Side-chain replacements in a minibinder against phosphoglycerate mutase

The starting design was a 64-residue minibinder modelled against a phosphoglycerate mutase from the Parcubacteria group. Its third strand ran along a strand near the target's C-terminus, and its first helix lay over the adjoining helices and loops. All structures and binding effects here were predicted by a model, and experiments might show otherwise.

Target sequence: MKDSGNTFFLLRHGQTDFNVRGLIAALIEESSNNPPHLNEVGENQARDAAESLANESIDFIYSSPFKRTVQTASIVSERVGIETKVDNRLREVEAGTLAGWTIADWEKYFEGKNTLTEGPPGGESLNDVRERAAEFLNDVNSRHKGKNILVVSHGDTLWMMQSILLGIEGEAILKTPYIENGEIKKFVVRAL

Starting binder sequence: MSELDRLAALLAAVEDAFREFRRRNRGRTVRIEIPFEVESSKRPARIIILLNPRGFVEIKIEWK

Co-folded model of the target and the binder:
Amino acid sequence: MKDSGNTFFLLRHGQTDFNVRGLIAALIEESSNNPPHLNEVGENQARDAAESLANESIDFIYSSPFKRTVQTASIVSERVGIETKVDNRLREVEAGTLAGWTIADWEKYFEGKNTLTEGPPGGESLNDVRERAAEFLNDVNSRHKGKNILVVSHGDTLWMMQSILLGIEGEAILKTPYIENGEIKKFVVRAL
Amino acid sequence: MSELDRLAALLAAVEDAFREFRRRNRGRTVRIEIPFEVESSKRPARIIILLNPRGFVEIKIEWK
Repeated sequence: MKDSGNTFFLLRHGQTDFNVRGLIAALIEESSNNPPHLNEVGENQARDAAESLANESIDFIYSSPFKRTVQTASIVSERVGIETKVDNRLREVEAGTLAGWTIADWEKYFEGKNTLTEGPPGGESLNDVRERAAEFLNDVNSRHKGKNILVVSHGDTLWMMQSILLGIEGEAILKTPYIENGEIKKFVVRAL
Repeated sequence: MSELDRLAALLAAVEDAFREFRRRNRGRTVRIEIPFEVESSKRPARIIILLNPRGFVEIKIEWK
């Protein structure tokens, strides 16, 4: 349809100890007494991201509801003076019964499987994540025109969102670059 | 290999190079333009990738 003229800044939350240990964090860990949260490296990454964004004229900040993303978004919010809006569609892939597994064991579970179409038991496939990322982008593009929009979210969710912004579909999605902790990617999508 | 597979691989390779370049070449801006057309679909005419020495990767997509 029509170009909304929005610019999207994708920011993956800063490092947590789950990232250091190579552990999968899911909604069930988020409900614990001590959900995954930024470590010292992660806080520094968030501060560096905030400084990088200070001159980008951010109009809106959307964040996943998870503690690690809210912490990252809050550090940016304080620096740029824009209030964070929480949106559940930005949450990480639901890991189901694989929550708390290592990334290595996750990868072994999915050997010979198509992660776009197959999710873990009780969890989401990457296409499920991509669908809700698309709903988020469509909603934002309907509500905002010509705005600078920061999206603070997670590895798999931003990976799927990036594929939508790039117009990359099918198994080619899995070959696109993965966003690292604290990394910002700016997407300017315009019709000619 | 599909056109989309080639594009994805090219983006991955460029971003890997940018991460290495950034570590060694602070204070410089790099601009790469990638013409991009897929004969059988509506694809962007051009993707522009910028590496900002003080910031991050910027990807501009110009659709036709």

Binder Val57, Ile59, Ile61 and Trp63 formed backbone hydrogen bonds with target Lys186, Val188, Arg190 and Leu192. On the binder helix, Leu7 rested on target Ile168, and Leu11 on target Leu166 and Pro177. Salt bridges joined binder Asp5, Glu15 and Glu58 to target Lys175, Lys185 and Lys186, respectively, and binder Arg19 to target Glu180 and Glu183. Each mutant was made from the current lead, initially this design, and compared with it. All replacements were in the binder.

(1) Aspartate in place of Glu15, in the helix, left predicted binding essentially unchanged. The shorter acid still touched target Pro177 and paired with target Lys185, and it remained near the like charge of target Glu183. Shortening thus neither broke the attraction nor relieved the repulsion. Glu15 was retained.

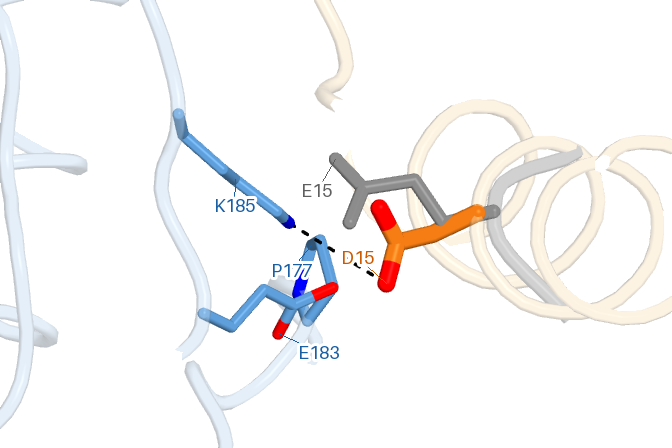
Aspartate (orange) in place of binder Glu15 (gray), with target Pro177, Glu183 and Lys185 in blue. Here and below, any dashes link polar atoms that lie close in one sampled model; the text goes by what most predictions agree on, which may be fewer bonds.

(2) Isoleucine in place of Val57, in the third strand, was predicted to boost binding greatly. The backbone hydrogen bond to target Lys186 persisted, and the larger side chain now reached target Lys185. Binder Arg22, Lys42 and Arg54 gained salt bridges to target Glu183, Glu169 and Glu56, respectively, while binder Glu15 was no longer close to target Glu183. Isoleucine keeps the branching that suits a strand, and its extra carbon may have helped the whole binder settle more favorably. This mutant became the current lead.

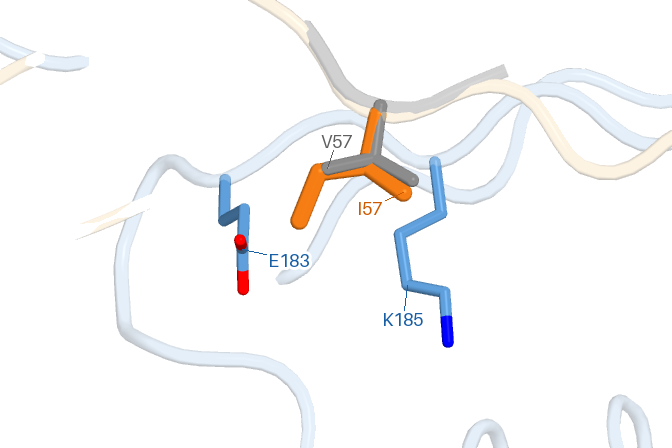
Isoleucine in place of binder Val57, with target Glu183 and Lys185.

(3) With histidine in place of both Leu4 and Trp63, computed binding went up. At the start of the helix, leucine had only grazed target Glu169 and Ala172, whereas His4 lay against target Ile168 and Glu169 and hydrogen-bonded to the backbone of Gly167 and Glu169. At the end of the third strand, His63 kept the backbone pairing but gave up tryptophan's contacts with target Leu166 and Gly167. The salt bridges of binder Arg22 and Lys42 disappeared. A polar ring plausibly suited the target's exposed loop backbone, although the two effects could not be separated. Both histidines were carried forward.

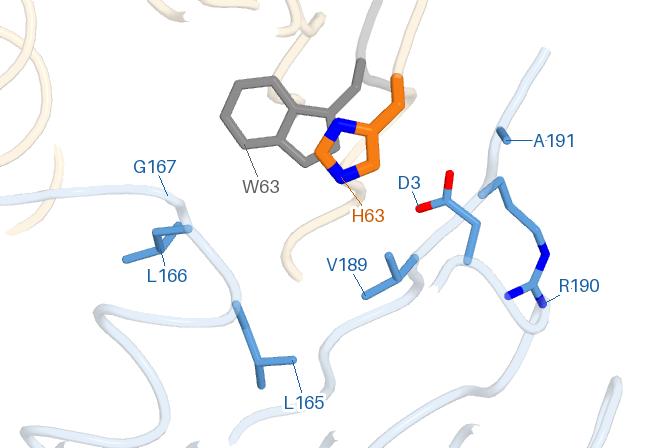
Histidine in place of binder Trp63, with target residues including Leu166, Gly167, Val189 and Arg190.

(4) Arginine in place of Ala45, in the second strand, made no appreciable difference to predicted binding. Alanine had no persistent target contact, while arginine reached the backbone of target Leu166 and Gly167 with hydrogen bonds. Binder Arg22 and Arg54 formed salt bridges, but binder Ile59 lost contact with target Leu166. That loss, or the cost of ordering a flexible side chain, may have offset the gains. The replacement was not adopted in this mutant.

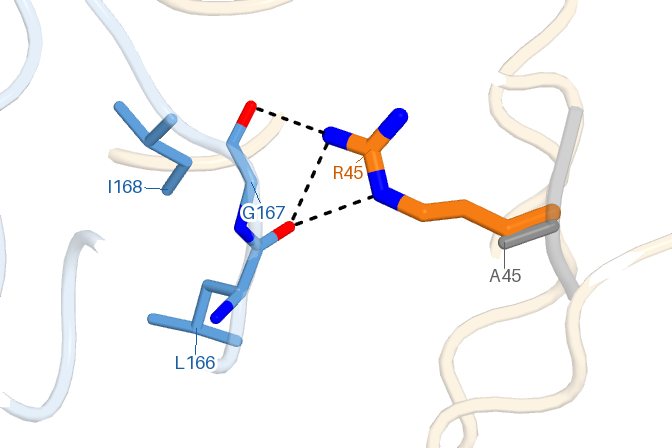
Arginine in place of binder Ala45, with target Leu166, Gly167 and Ile168.

(5) Computed binding stayed about level with leucine in place of Asp5. This helix position exchanged a salt bridge to target Lys175 for nonpolar contact with target Ala172. The two interactions appeared to be of similar value, and the current lead kept its aspartate.

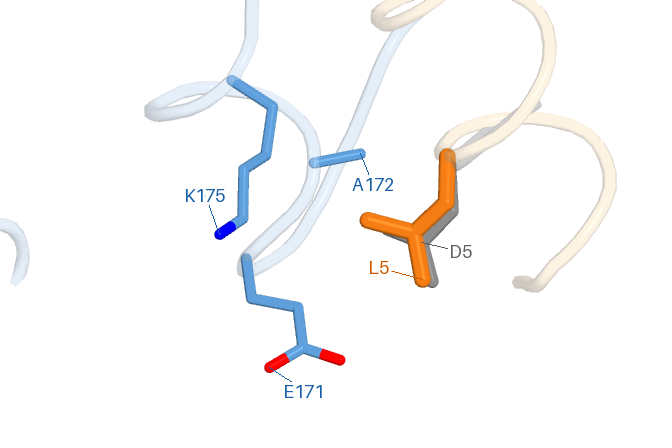
Leucine in place of binder Asp5, with target Glu171, Ala172 and Lys175.

(6) Arginine in place of Ala45, combined with isoleucine in place of Phe56, improved predicted binding. Arg45 hydrogen-bonded to the backbone of target Leu166. In the third strand, Ile56 retained phenylalanine's contacts with target Ser52, Glu56 and Ile184 but not those with Phe9, Leu53 and Lys186. Nearby, binder Asn52 gained a hydrogen bond to target Glu56, and binder Arg54 a backbone hydrogen bond to target Ser52. Binder Arg22 regained its salt bridge, while binder His4 lost its hydrogen bonds. Because Arg45 alone had been neutral, the benefit probably came from Ile56 or from the pairing, perhaps because a smaller side chain let the neighboring binder loop approach the target. The double mutant became the current lead.

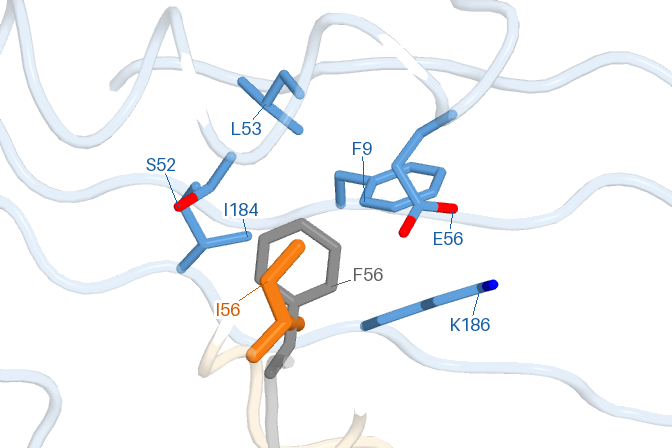
Isoleucine in place of binder Phe56, with target Phe9, Ser52, Leu53, Glu56, Ile184 and Lys186.

(7) Asparagine in place of Ala9 and valine in place of Ile61 together left predicted binding about the same. Helix position 9 went from no stable contact to a marginal one with target Lys175. Val61 preserved the strand pairing and the contacts with target Leu166 and Val189. Binder Arg45 and Ile56 gained contacts, while the new hydrogen bonds of binder Asn52 and Arg54 lapsed, suggesting an even trade. Neither replacement was kept.

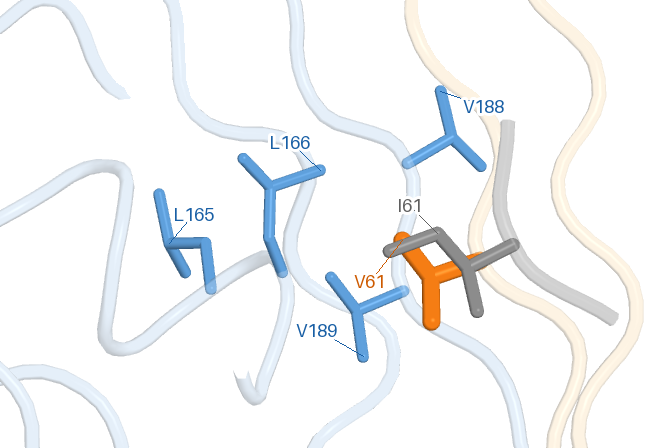
Valine in place of binder Ile61, with target Leu165, Leu166, Val188 and Val189.

(8) Glutamate in place of Lys60, in the third strand, was disfavored by the calculation. Like lysine, it lay on target Val188, and it added a salt bridge to target Arg190, while binder His4 recovered its hydrogen bonds. These contacts did not explain the decline. One possibility was repulsion within the binder, since the new acid sat between Glu58 and Glu62 on the same face of the strand. Lys60 was retained.

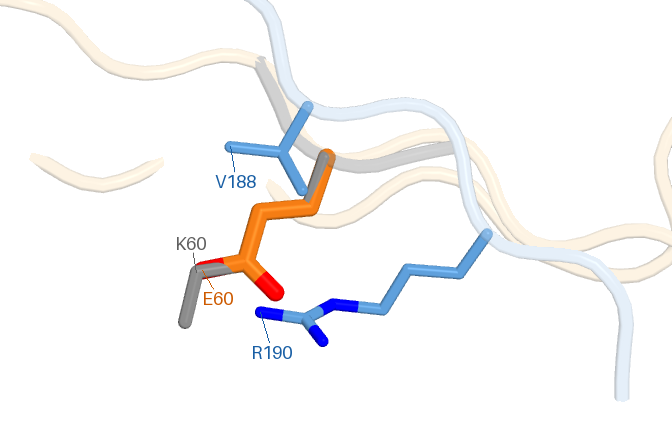
Glutamate in place of binder Lys60, with target Val188 and Arg190.

(9) Computed binding went down sharply with leucine in place of His4 and lysine in place of Leu7. Both original helix residues had rested on target Ile168. Leu4 instead touched target Ala172, Lys7 found no lasting contact, and binder Asp5 lost its salt bridge to target Lys175. Uncovering a hydrophobic target side chain and putting a charge beside it was a likely cause, though neither replacement was tested alone. The mutant was discarded.

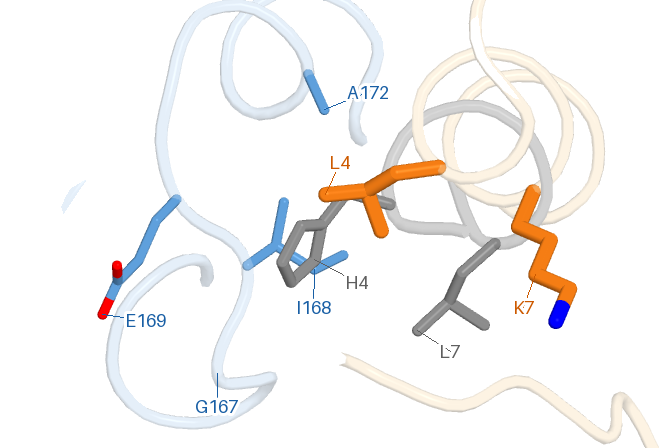
Leucine in place of binder His4 and lysine in place of Leu7, with target Gly167, Ile168, Glu169 and Ala172.

(10) Serine in place of Ala12, in the helix, had no clear effect on predicted binding. Alanine had just brushed target Lys175 and Pro177, and serine added a hydrogen bond to the Lys175 backbone. That bond may only have repaid the cost of stripping water from the hydroxyl. Ala12 stayed.

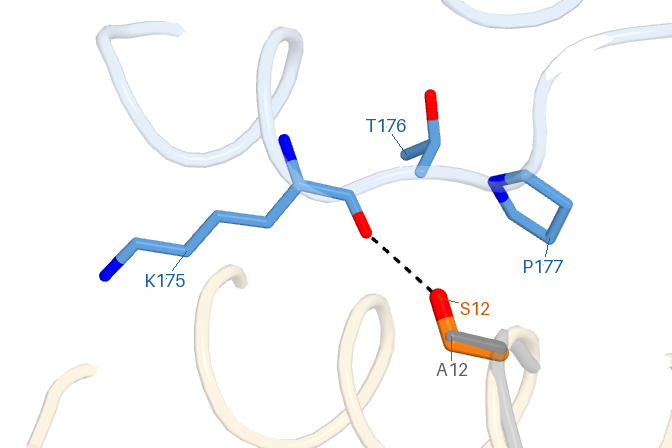
Serine in place of binder Ala12, with target Lys175, Thr176 and Pro177.

(11) Methionine in place of Ile57, with valine in place of Ile61, was predicted to diminish binding. Both strand positions kept their backbone hydrogen bonds, but Val61 no longer reached target Leu166. Binder Arg22 lost its salt bridge, binder Asn52 and Arg54 lost hydrogen bonds, and binder Glu15 was again near target Glu183. Val61 had been tolerated in mutant 7, so the flexible, unbranched methionine was the likelier cause, although it was not isolated. Both isoleucines were retained.

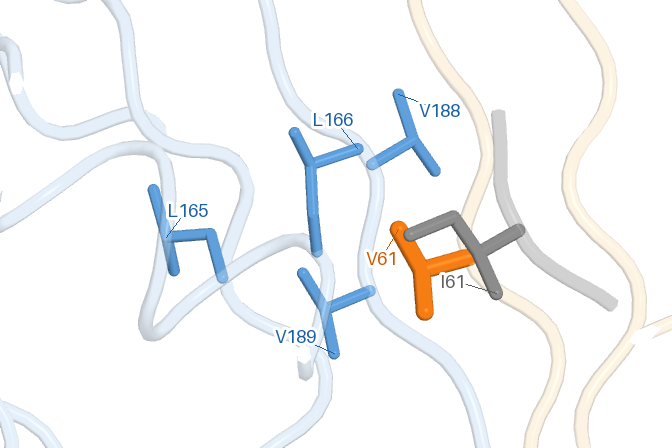
Valine in place of binder Ile61, with target Leu165, Leu166, Val188 and Val189.

(12) Predicted binding was greatly reduced by phenylalanine in place of Glu58 and methionine in place of Glu62. In the current lead, these third-strand glutamates had contacted target Lys186 and Leu192, respectively, the former through a salt bridge. The mutant could not be placed reliably on the target, so its contacts were unknown. Removing two acids beside a target strand bearing several basic residues may have been responsible. Neither replacement was adopted.

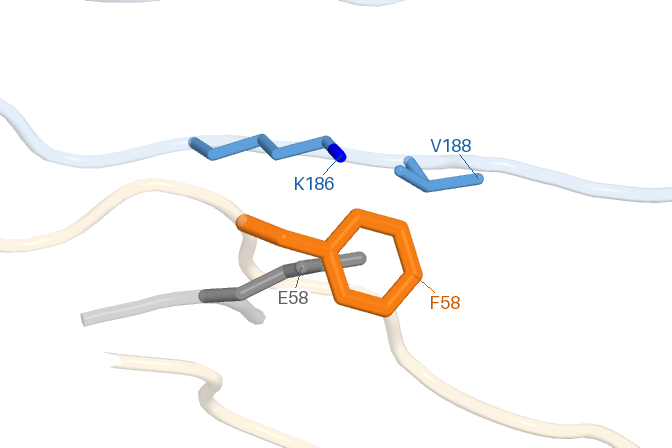
Phenylalanine in place of binder Glu58, shown with target Lys186 and Val188 by overlaying the mutant on the earlier design's pose.

(13) The calculation showed no real preference for glutamate in place of Asp5. The longer acid kept the salt bridge to target Lys175 and also touched target Ala172, and binder His4 regained its hydrogen bonds. Together with mutant 5, this suggested a tolerant helix position. Asp5 remained.

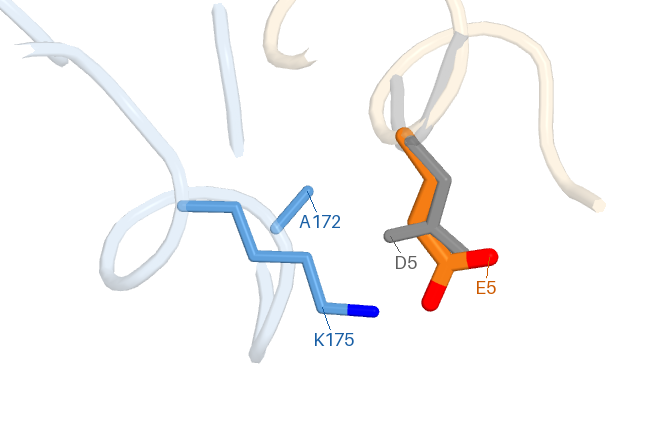
Glutamate in place of binder Asp5, with target Ala172 and Lys175.

(14) Asparagine in place of His4 left computed binding about where it was. It preserved the helix's contact with target Ile168 and added a hydrogen bond to the backbone of target Glu169, while binder Arg54 lost its salt bridge to target Glu56. A polar amide apparently served as well as the ring. His4 was kept.

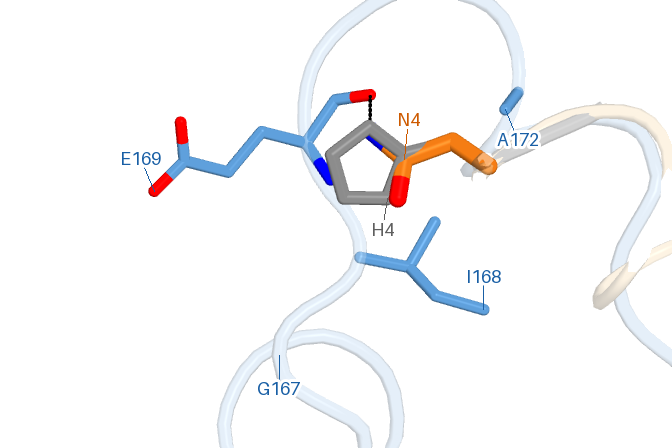
Asparagine in place of binder His4, with target Gly167, Ile168, Glu169 and Ala172.

(15) Isoleucine in place of Glu15 and lysine in place of Arg19, both in the helix, were strongly disfavored as a pair by the calculation. Ile15 still touched target Pro177 but could not form a salt bridge with target Lys185. Lys19 kept the salt bridges to target Glu180 and Glu183, yet lost arginine's packing against Glu180 and its hydrogen bond to the backbone of target Tyr178. Binder Arg22 and Asn52 also lost their polar contacts. The site seemed to need a fuller polar network, though either replacement could have dominated. The current lead was unchanged.

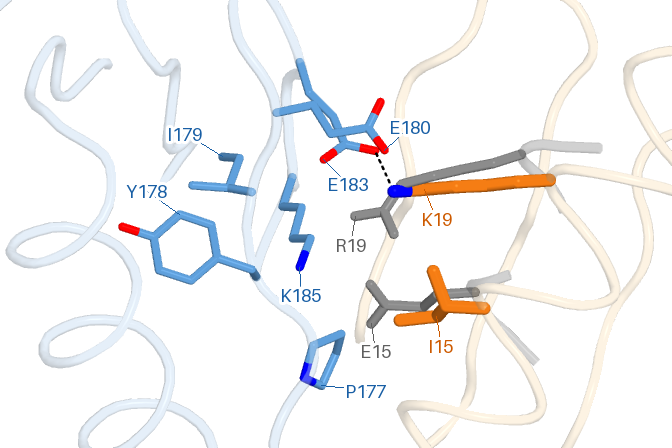
Lysine in place of binder Arg19 and isoleucine in place of Glu15, with target residues including Pro177, Tyr178, Glu180, Glu183 and Lys185.

(16) With valine in place of Asn52, in the second strand, computed binding went down. Asparagine had hydrogen-bonded to target Glu56, whereas valine made no sustained contact. Binder Arg19 also lost its hold on target Tyr178 and Glu180, which suggested that the effect spread across the interface, although binder His4 regained its hydrogen bonds. Asn52 was retained.

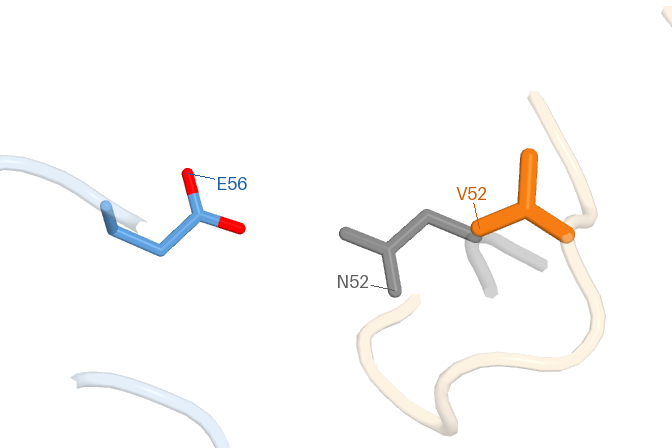
Valine in place of binder Asn52, with target Glu56.

The best design overall was mutant 6, which differed from the start at His4, Arg45, Ile56, Ile57 and His63. Its predicted binding was greatly improved over the starting design, and its interface was modelled with confidence.

Final binder sequence: MSEHDRLAALLAAVEDAFREFRRRNRGRTVRIEIPFEVESSKRPRRIIILLNPRGIIEIKIEHK

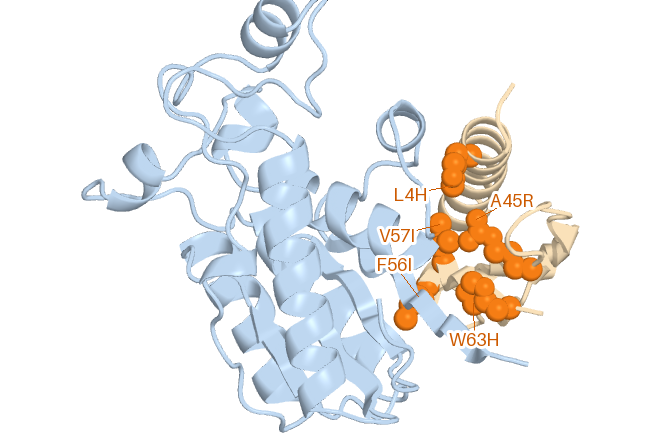
The final complex, with the target in pale blue, the binder in pale orange and the side chains that differ from the start as orange spheres.

Overall, the predictions favored a binder strand paired with the target from Lys186 to Leu192 through binder positions 57, 59, 61 and 63. Isoleucine was preferred at 57 and apparently at 56, with aliphatic residues at 59 and 61 covering target Leu166, Phe187 and Val189. In the helix, the favored designs had leucines at 7 and 11 against target Ile168, Leu166 and Pro177, and a polar residue at 4. Their polar network comprised acids at binder 15 and 58 for target Lys185 and Lys186, arginines at binder 19 and 22 for target Glu180 and Glu183, and asparagine at binder 52 for target Glu56. Binder positions 5 and 12 tolerated the replacements tried.

The calculations argued against an acid at binder 60 and valine at 52. With less certainty, because the replacements came in pairs, they also disfavored a charge at 7, methionine at 57, lysine at 19, and hydrophobic residues at 15, 58 and 62. An added hydrogen bond or salt bridge was not by itself enough to improve predicted binding.